Researcher: The target is an SRPBCC family protein from Actinomycetota, possibly a single domain of it, and the binder is a 64-residue minibinder.
Target sequence: MRTPTVHVTDHTSLTADQVLEAARDFSERRAELWPDVHLEHLEGHEIGDTSAEVTEGNPEPFGFIWERLRYDWSEPGHVKAVVTDSNIFHPGSTWEIRATPDGDRTRVEVVGVRNVKGAKGAIIGAIIRLGIGRRVVADHLRHFLAEIERGNR
Starting design: DKYPYLSFNSVILLAYRIEEGIKNGDFDFDKYIKRLEKMYEEARRRGRDPSVYAALIEFLRRAR

Here is the predicted structure of the unmutated complex.
Amino acid sequence: MRTPTVHVTDHTSLTADQVLEAARDFSERRAELWPDVHLEHLEGHEIGDTSAEVTEGNPEPFGFIWERLRYDWSEPGHVKAVVTDSNIFHPGSTWEIRATPDGDRTRVEVVGVRNVKGAKGAIIGAIIRLGIGRRVVADHLRHFLAEIERGNR
Amino acid sequence: DKYPYLSFNSVILLAYRIEEGIKNGDFDFDKYIKRLEKMYEEARRRGRDPSVYAALIEFLRRAR
């Protein structure tokens, strides 16, 4: 079985610092930046200088998903998250956002890896091969960047 | 309102439920297609890209 993985890239006029600062925003604004963040299910357990422990929940139309994540931005150029507990995903599932200068613009990448408990893989593999997850993440990334861009104008 | 936005997590959950339903012989394709059709219409109404919903609907129709 292939592990569900997504890698999307976009570009913005924002600086890398502006992108990464927004990516580690765990205030109420996080729900405005990310379409799948829900304030009633967002809980910051510990917010430090280079790391955060957070619970995020998704009351999705196909069921409720919750994740406890450890975020880390101690390494320049990106914000990483690893799942430490979840009702669906195995610990060690990750997502990461990277921002690097690219000429007079900034290249922004999102990489997500999800290990699903109990999954056999055939249907998950087919849906990944159709690129549906990539399209969803690309849409969310564009929304995230557009919200920051609107605020900077 | 964010519901019914599709997330990466929800795509994975849908895939998991299809696998379970096929294994158990009880996946309700018509129910999920109908729900995805509503999400398609809502995405169009809000100016969001509806193509992922169309792709999922087609996938489910071929899988039944």
């Amino acid at each position: 079985m292939r592990t569900p993985t997504v890698h999307v890239t976009d570009h913005t006029s924002l600086t890398a610092d502006q992108v990464l600062e927004a990516a580690r925003d765990f205030s109420e604004r996080r729900a405005e930046l990310w379409p799948d963040v829900h304030l009633e299910h967002l809980e910051g357990h510990e917010i430090g200088d280079t790391s955060a422990e957070v619970t995020e929940g998704n009351p999705e139309p196909f069921g409720f998903i919750w994740e406890r994540l450890r975020y880390d931005w101690s390494e320049p150029g990106h914000v990483k998250a690893v799942v430490t507990d979840s009702n669906i995903f195995h610990p060690g599932s990750t997502w990461e956002i990277r921002a690097t200068p690219d000429g007079d613009r900034t290249r922004v990448e999102v990489v997500g890896v999800r290990n699903v408990k109990g999954a056999k893989g055939a249907i998950i593999g087919a849906i990944i091969r159709l690129g549906i997850g990539r399209r969803v993440v690309a849409d969310h990334l564009r929304h995230f960047l557009a919200e920051i861009e609107r605020g900077n104008r | 309102d964010k519901y019914p936005y599709l997330s990466f997590n929800s795509v994975i959950l849908l895939a998991y439920r299809i696998e379970e339903g096929i294994k158990n012989g009880d996946f309700d394709f018509d129910k999920y297609i109908k729900r995805l059709e509503k999400m398609y219409e809502e995405a169009r109404r809000r100016g969001r890209d509806p193509s992922v919903y169309a792709a999922l609907i087609e996938f489910l129709r071929r899988a039944r």
How does the binder sit?

Modeller: Every structure and binding outcome here is predicted, not measured. The binder's first helix lies along the site, with F8 against target V6, R114, G133 and V137, and N9 hydrogen-bonding to target N58 and R114. Binder L13, L14, Y32 and L36 gather around target F62, a loop residue. On the third helix, binder A55 and L56 meet target I132, and F59 covers target I123, A126, I127 and L130.

Researcher: Does L to F at position 14 strengthen or weaken the complex?

Modeller: It is predicted to strengthen it. Both side chains reach target F62 from the first helix, but a ring may fit that aromatic neighbour better. Binder I12 also gains target R114, while L13 loses target F62. This becomes the parent, the design that further substitutions build on.

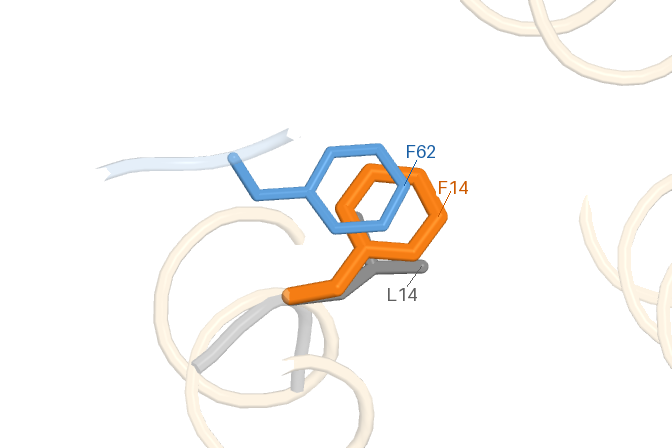
L to F at binder position 14 beside target F62, with the old side chain gray, the new one orange and target residues blue. Each close-up shows one of several predicted models, with close polar atoms joined by dashes; the description keeps to bonds found in a majority of the models.

Researcher: Were the binder to carry Y to R at position 16, how would it fare?

Modeller: Likely on par with the parent, which stays. The tyrosine rests against target A119. Arginine instead reaches target I88 and I124 and hydrogen-bonds to the backbone of K117, but these new contacts bring no clear advantage.

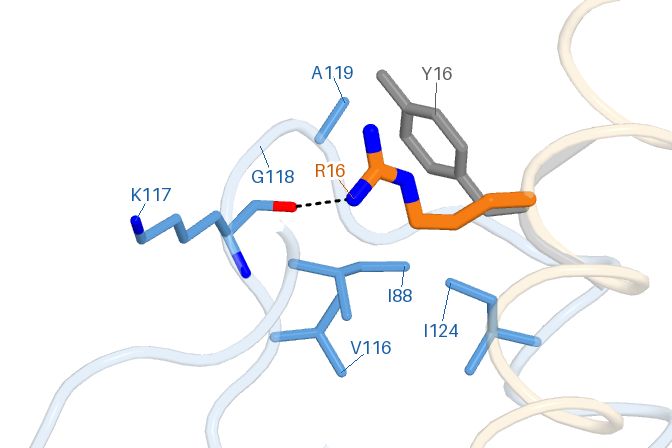
Y to R at binder position 16, with target I88, K117, A119 and I124.

Researcher: Could A to K at position 15 weaken the interaction?

Modeller: Yes, it likely does, so we keep alanine. It nestles against target I124 and I127, whereas lysine retains only I127. A long, charged side chain probably suits this hydrophobic helix face poorly. Binder F8 and I12 also lose target P4.

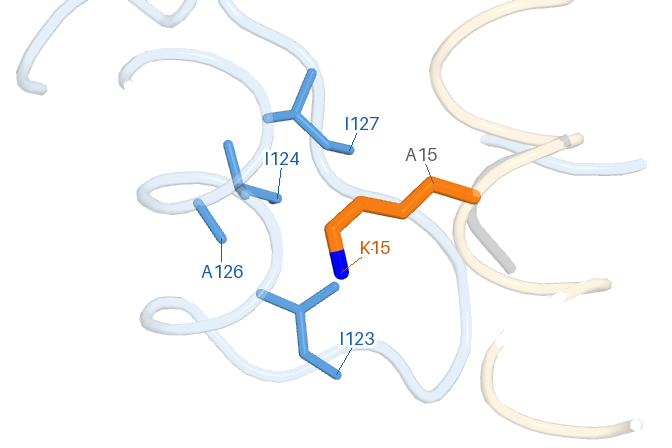
A to K at binder position 15, with target I123, I124, A126 and I127.

Researcher: True or false: combining Y to F at position 5, F to L at 14 and A to V at 15 loosens binding.

Modeller: True, in the prediction, and the parent stands. In the binder's opening loop, Y5 lies against target H140, while F5 only grazes target E60. Binder L14 still meets target F62, and V15 adds target I123 to its neighbours. Undoing the favorable phenylalanine at 14 may contribute, but the three effects cannot be separated.

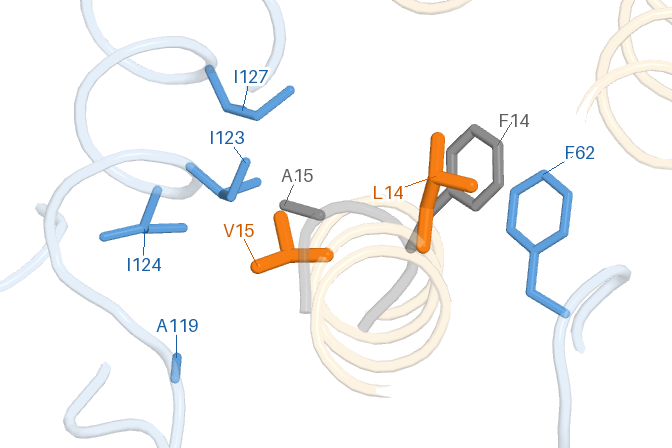
A to V at binder position 15 and F to L at 14, with target F62, I123, I124 and I127.

Researcher: What is your verdict on F to K at position 8: help, hindrance or neither?

Modeller: A predicted hindrance, so F8 stays. Its ring sits among target P4, T5, V6, R114, G133 and V137. Lysine keeps only V137 of these and forms a salt bridge with target D36. That charge pair apparently cannot replace a well-filled, largely nonpolar pocket.

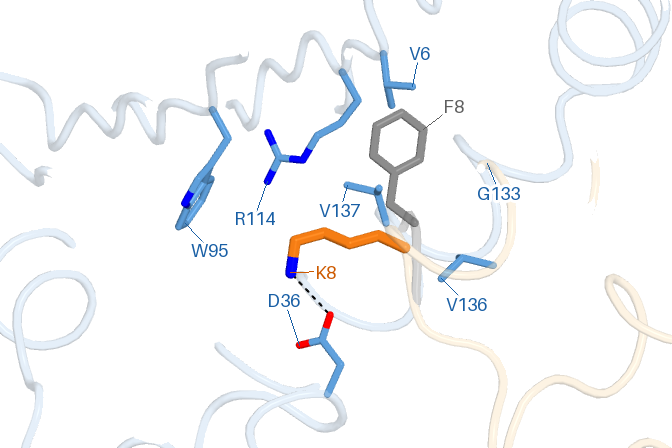
F to K at binder position 8, with target V6, D36, R114, G133 and V137.

Researcher: In what direction would L to V at position 6, S to D at 10 and I to L at 12 move binding?

Modeller: Downward, as modelled, and none is kept. Binder V6 retains a backbone hydrogen bond to target H140 but loses the leucine's contacts with target F62 and V136. Binder D10 meets target P61 and F62, and L12 adds target V116. The lost hydrophobic contact or an acid near target E60 could be responsible, but neither is tested alone.

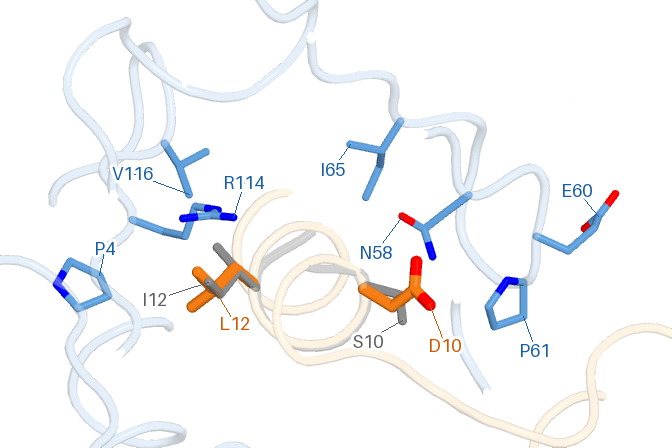
I to L at binder position 12 and S to D at 10, with target P4, E60, P61, R114 and V116.

Researcher: Does Y to N at position 16 strengthen or weaken the complex?

Modeller: Neither, by prediction, so the parent is unchanged. Asparagine gives up the firm contact with target A119 and just skims that loop and I124. With tyrosine, arginine and asparagine faring alike, this position seems to contribute little.

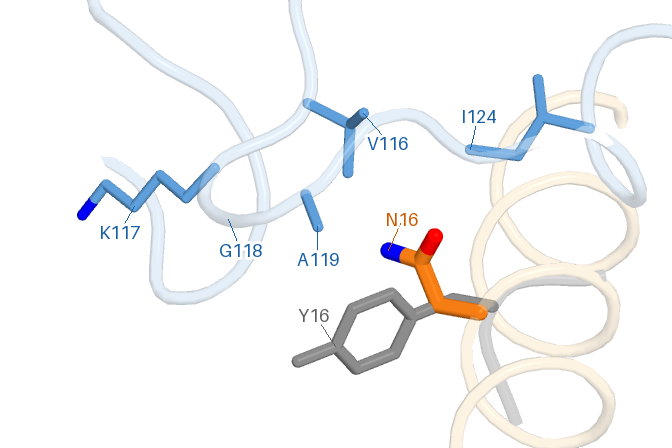
Y to N at binder position 16, with target V116, K117, A119 and I124.

Researcher: How would the binder fare with S to A at position 10?

Modeller: Likely worse than the parent, so serine stays. Both residues make only glancing contact with target F62 and I65, though binder I12 loses target R114. The hydroxyl may be useful, but the contacts don't really explain the drop.

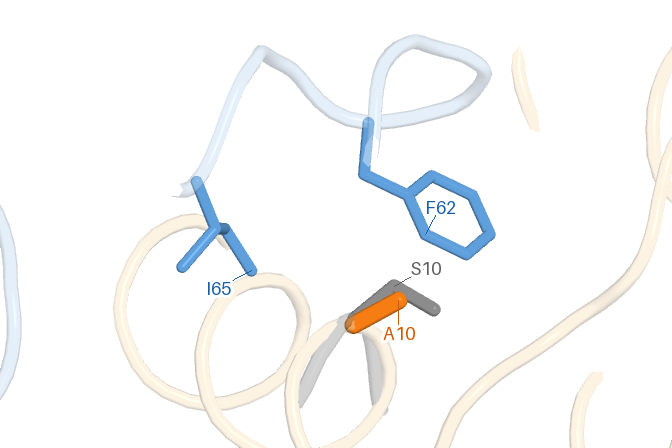
S to A at binder position 10, with target F62 and I65.

Researcher: Could A to I at position 15, Y to L at 16 and M to K at 39 together weaken the interaction?

Modeller: Yes, the predicted loss is large, and the set is dropped. In the parent, binder A15 meets target I124 and I127, Y16 meets target A119, and M39, on the second helix, meets target P61. The variant cannot be placed reliably, so there are no new contacts to interpret. Crowding at 15 or the charge at 39 is only a guess.

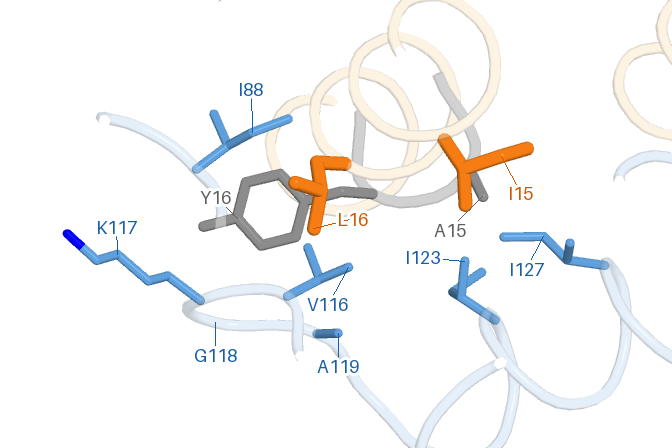
Y to L at binder position 16 and A to I at 15, with target I88, A119, I123 and I127.

Researcher: True or false: N to M at position 9 binds less tightly than the parent.

Modeller: True, as computed, so it is set aside. The asparagine hydrogen-bonds to target N58, E67 and R114. Methionine stays against target F89 and touches I65 and E67, but makes none of those bonds, probably leaving polar target groups short of a partner.

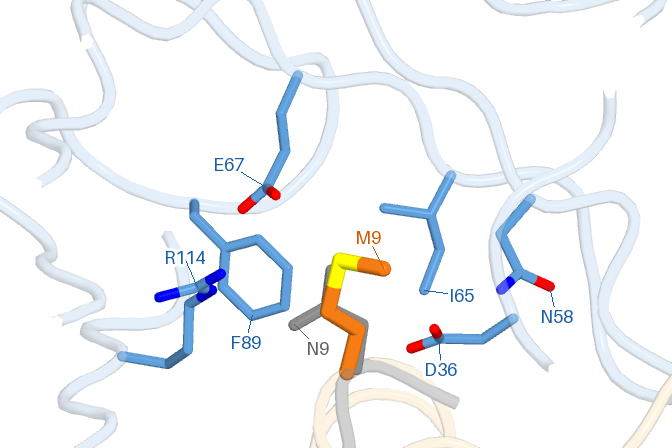
N to M at binder position 9, with target N58, I65, E67, F89 and R114.

Researcher: Is P to Y at position 4 a help, a hindrance or neither?

Modeller: A predicted help, and it joins F14 in the new parent. The proline, in the binder's opening loop, has no lasting contact with the target. Tyrosine lays its ring against target H38 and P59 and hydrogen-bonds to E40, and binder K2 gains a salt bridge to that same glutamate. The gain plausibly comes from extending the interface.

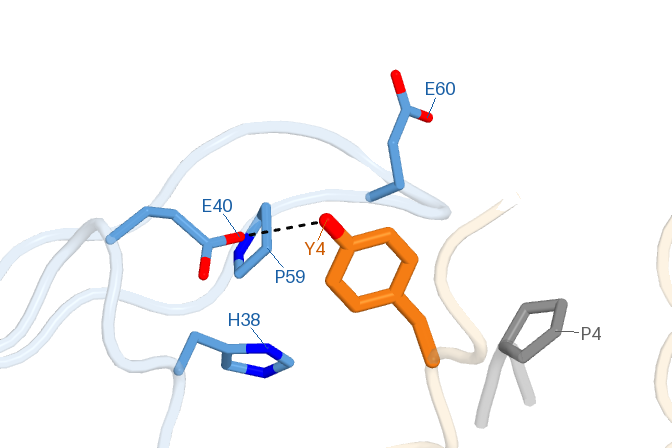
P to Y at binder position 4, with target H38, E40, P59 and E60.

Researcher: Which way would Y to R at position 4, R to I at 35 and V to I at 52 move binding?

Modeller: Downward in the prediction, so the parent holds. Binder R4 finds no stable partner in place of the tyrosine's. Binder I35 still touches target P61 but cannot make the arginine's hydrogen bond to its backbone. On the third helix, I52 keeps target R135 and loses I132 and V136. Any of these losses could matter.

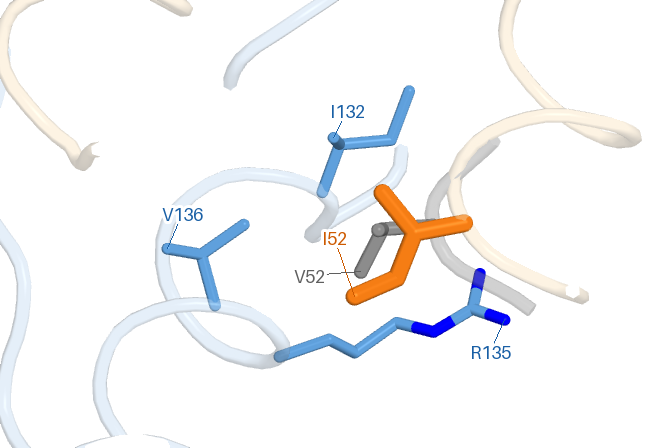
V to I at binder position 52, with target I132, R135 and V136.

Researcher: Does F to W at position 14 strengthen or weaken the complex?

Modeller: It is predicted to weaken it greatly, so F14 remains. Tryptophan keeps target F62 and adds P61, but binder L6 loses target F62 and K2 loses its salt bridge to target E40. The larger ring may disturb its neighbours, which would make phenylalanine a better size than either leucine or tryptophan.

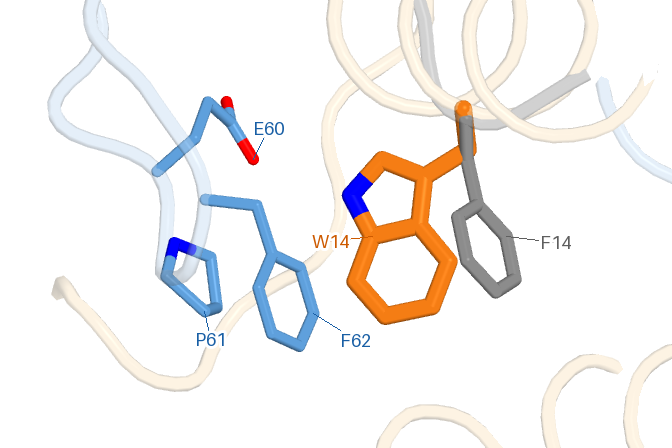
F to W at binder position 14, with target E60, P61 and F62.

Researcher: Were the binder to carry N to H at position 9, how would it fare?

Modeller: Likely far worse than the parent, which we keep. Histidine preserves the hydrogen bonds to target E67 and R114 but not N58, and binder Y4 loses target H38 and E40. Polarity alone seems insufficient, and the ring may be too bulky here.

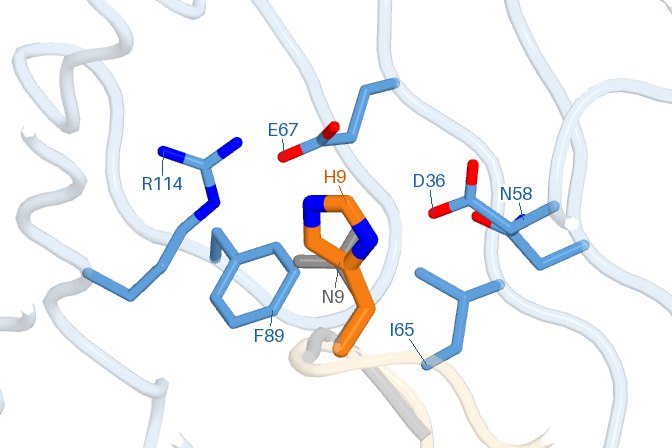
N to H at binder position 9, with target N58, E67, F89 and R114.

Researcher: Could L to W at position 56 weaken the interaction?

Modeller: Yes, severely in the prediction, so leucine stays. Tryptophan adds target I127 to the existing contact with I132, but binder Y4 loses its bond to target E40, F8 loses target P4, and I12 loses target R114. Extra bulk on the third helix may shift how the rest of the binder sits.

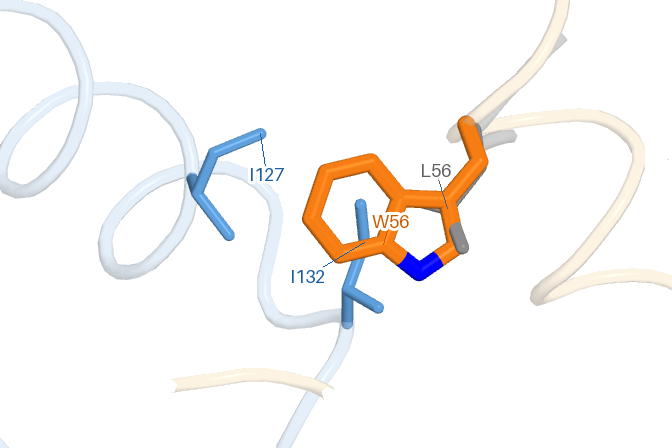
L to W at binder position 56, with target I127 and I132.

Researcher: True or false: combining N to D at position 9, S to Q at 10 and R to K at 17 loosens binding.

Modeller: False; it is predicted to bind more tightly, and all three carry forward. Serine at 10 only rests against target F62, whereas glutamine hydrogen-bonds to target N58 and to the backbone of N58, E60, F62 and G63. Binder D9 trades the asparagine's hydrogen bonds for a salt bridge with target R114, though it sits near the like-charged E67. Binder K17 still touches target F62 but lacks the arginine's bond to its backbone. The glutamine's network is a plausible source of the gain, but no variant isolates it.

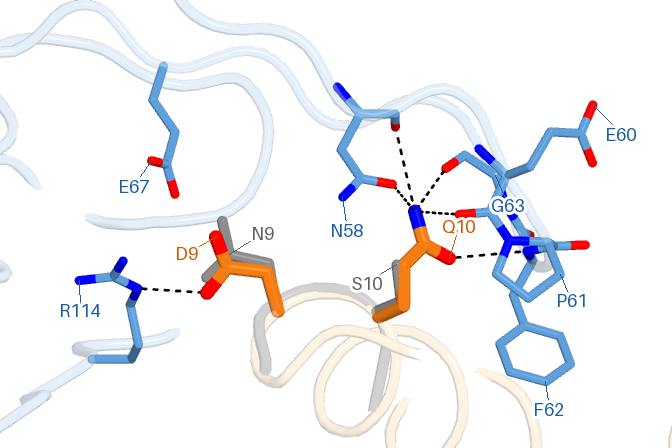
S to Q at binder position 10 and N to D at 9, with target N58, E60, F62, G63, E67 and R114.

Researcher: Which design is best overall?

Modeller: That one, with Y4, D9, Q10, F14 and K17. Its interface is confidently modelled, and its predicted binding is far better than the starting design's.
Final sequence: DKYYYLSFDQVILFAYKIEEGIKNGDFDFDKYIKRLEKMYEEARRRGRDPSVYAALIEFLRRAR

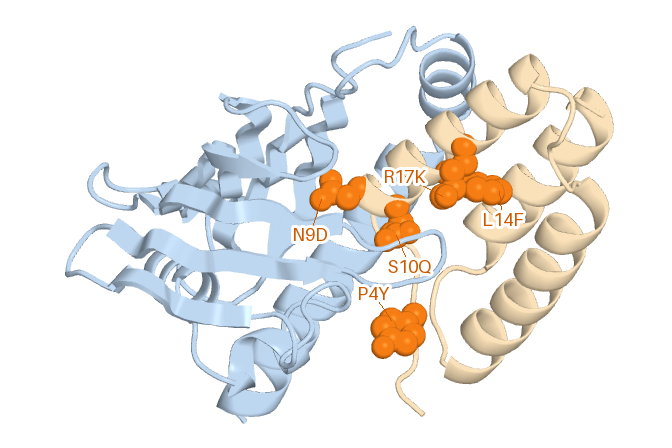
The whole final complex, with the target pale blue, the binder pale orange and side chains that differ from the start as orange spheres.

Researcher: What does this target want from a binder?

Modeller: The predictions favor well-fitted nonpolar side chains around a polar centre. On the binder, that means phenylalanine at 8 in the pocket by target V6 and V137, phenylalanine at 14 against target F62, alanine at 15 against the target's I123 to I127 stretch, and leucine at 56 beside target I132. Tyrosine at 4 extends the interface to target H38.

Binder position 9 appears to need a compact polar partner for target R114, either asparagine or, alongside Q10 and K17, aspartate. In that combination, glutamine at 10 engages the backbone of the target's N58 to G63 loop. Position 16 is tolerant. The predictions argue against lysine at 8 or 15, methionine or histidine at 9, alanine at 10, and tryptophan at 14 or 56, where added local contact comes with losses elsewhere.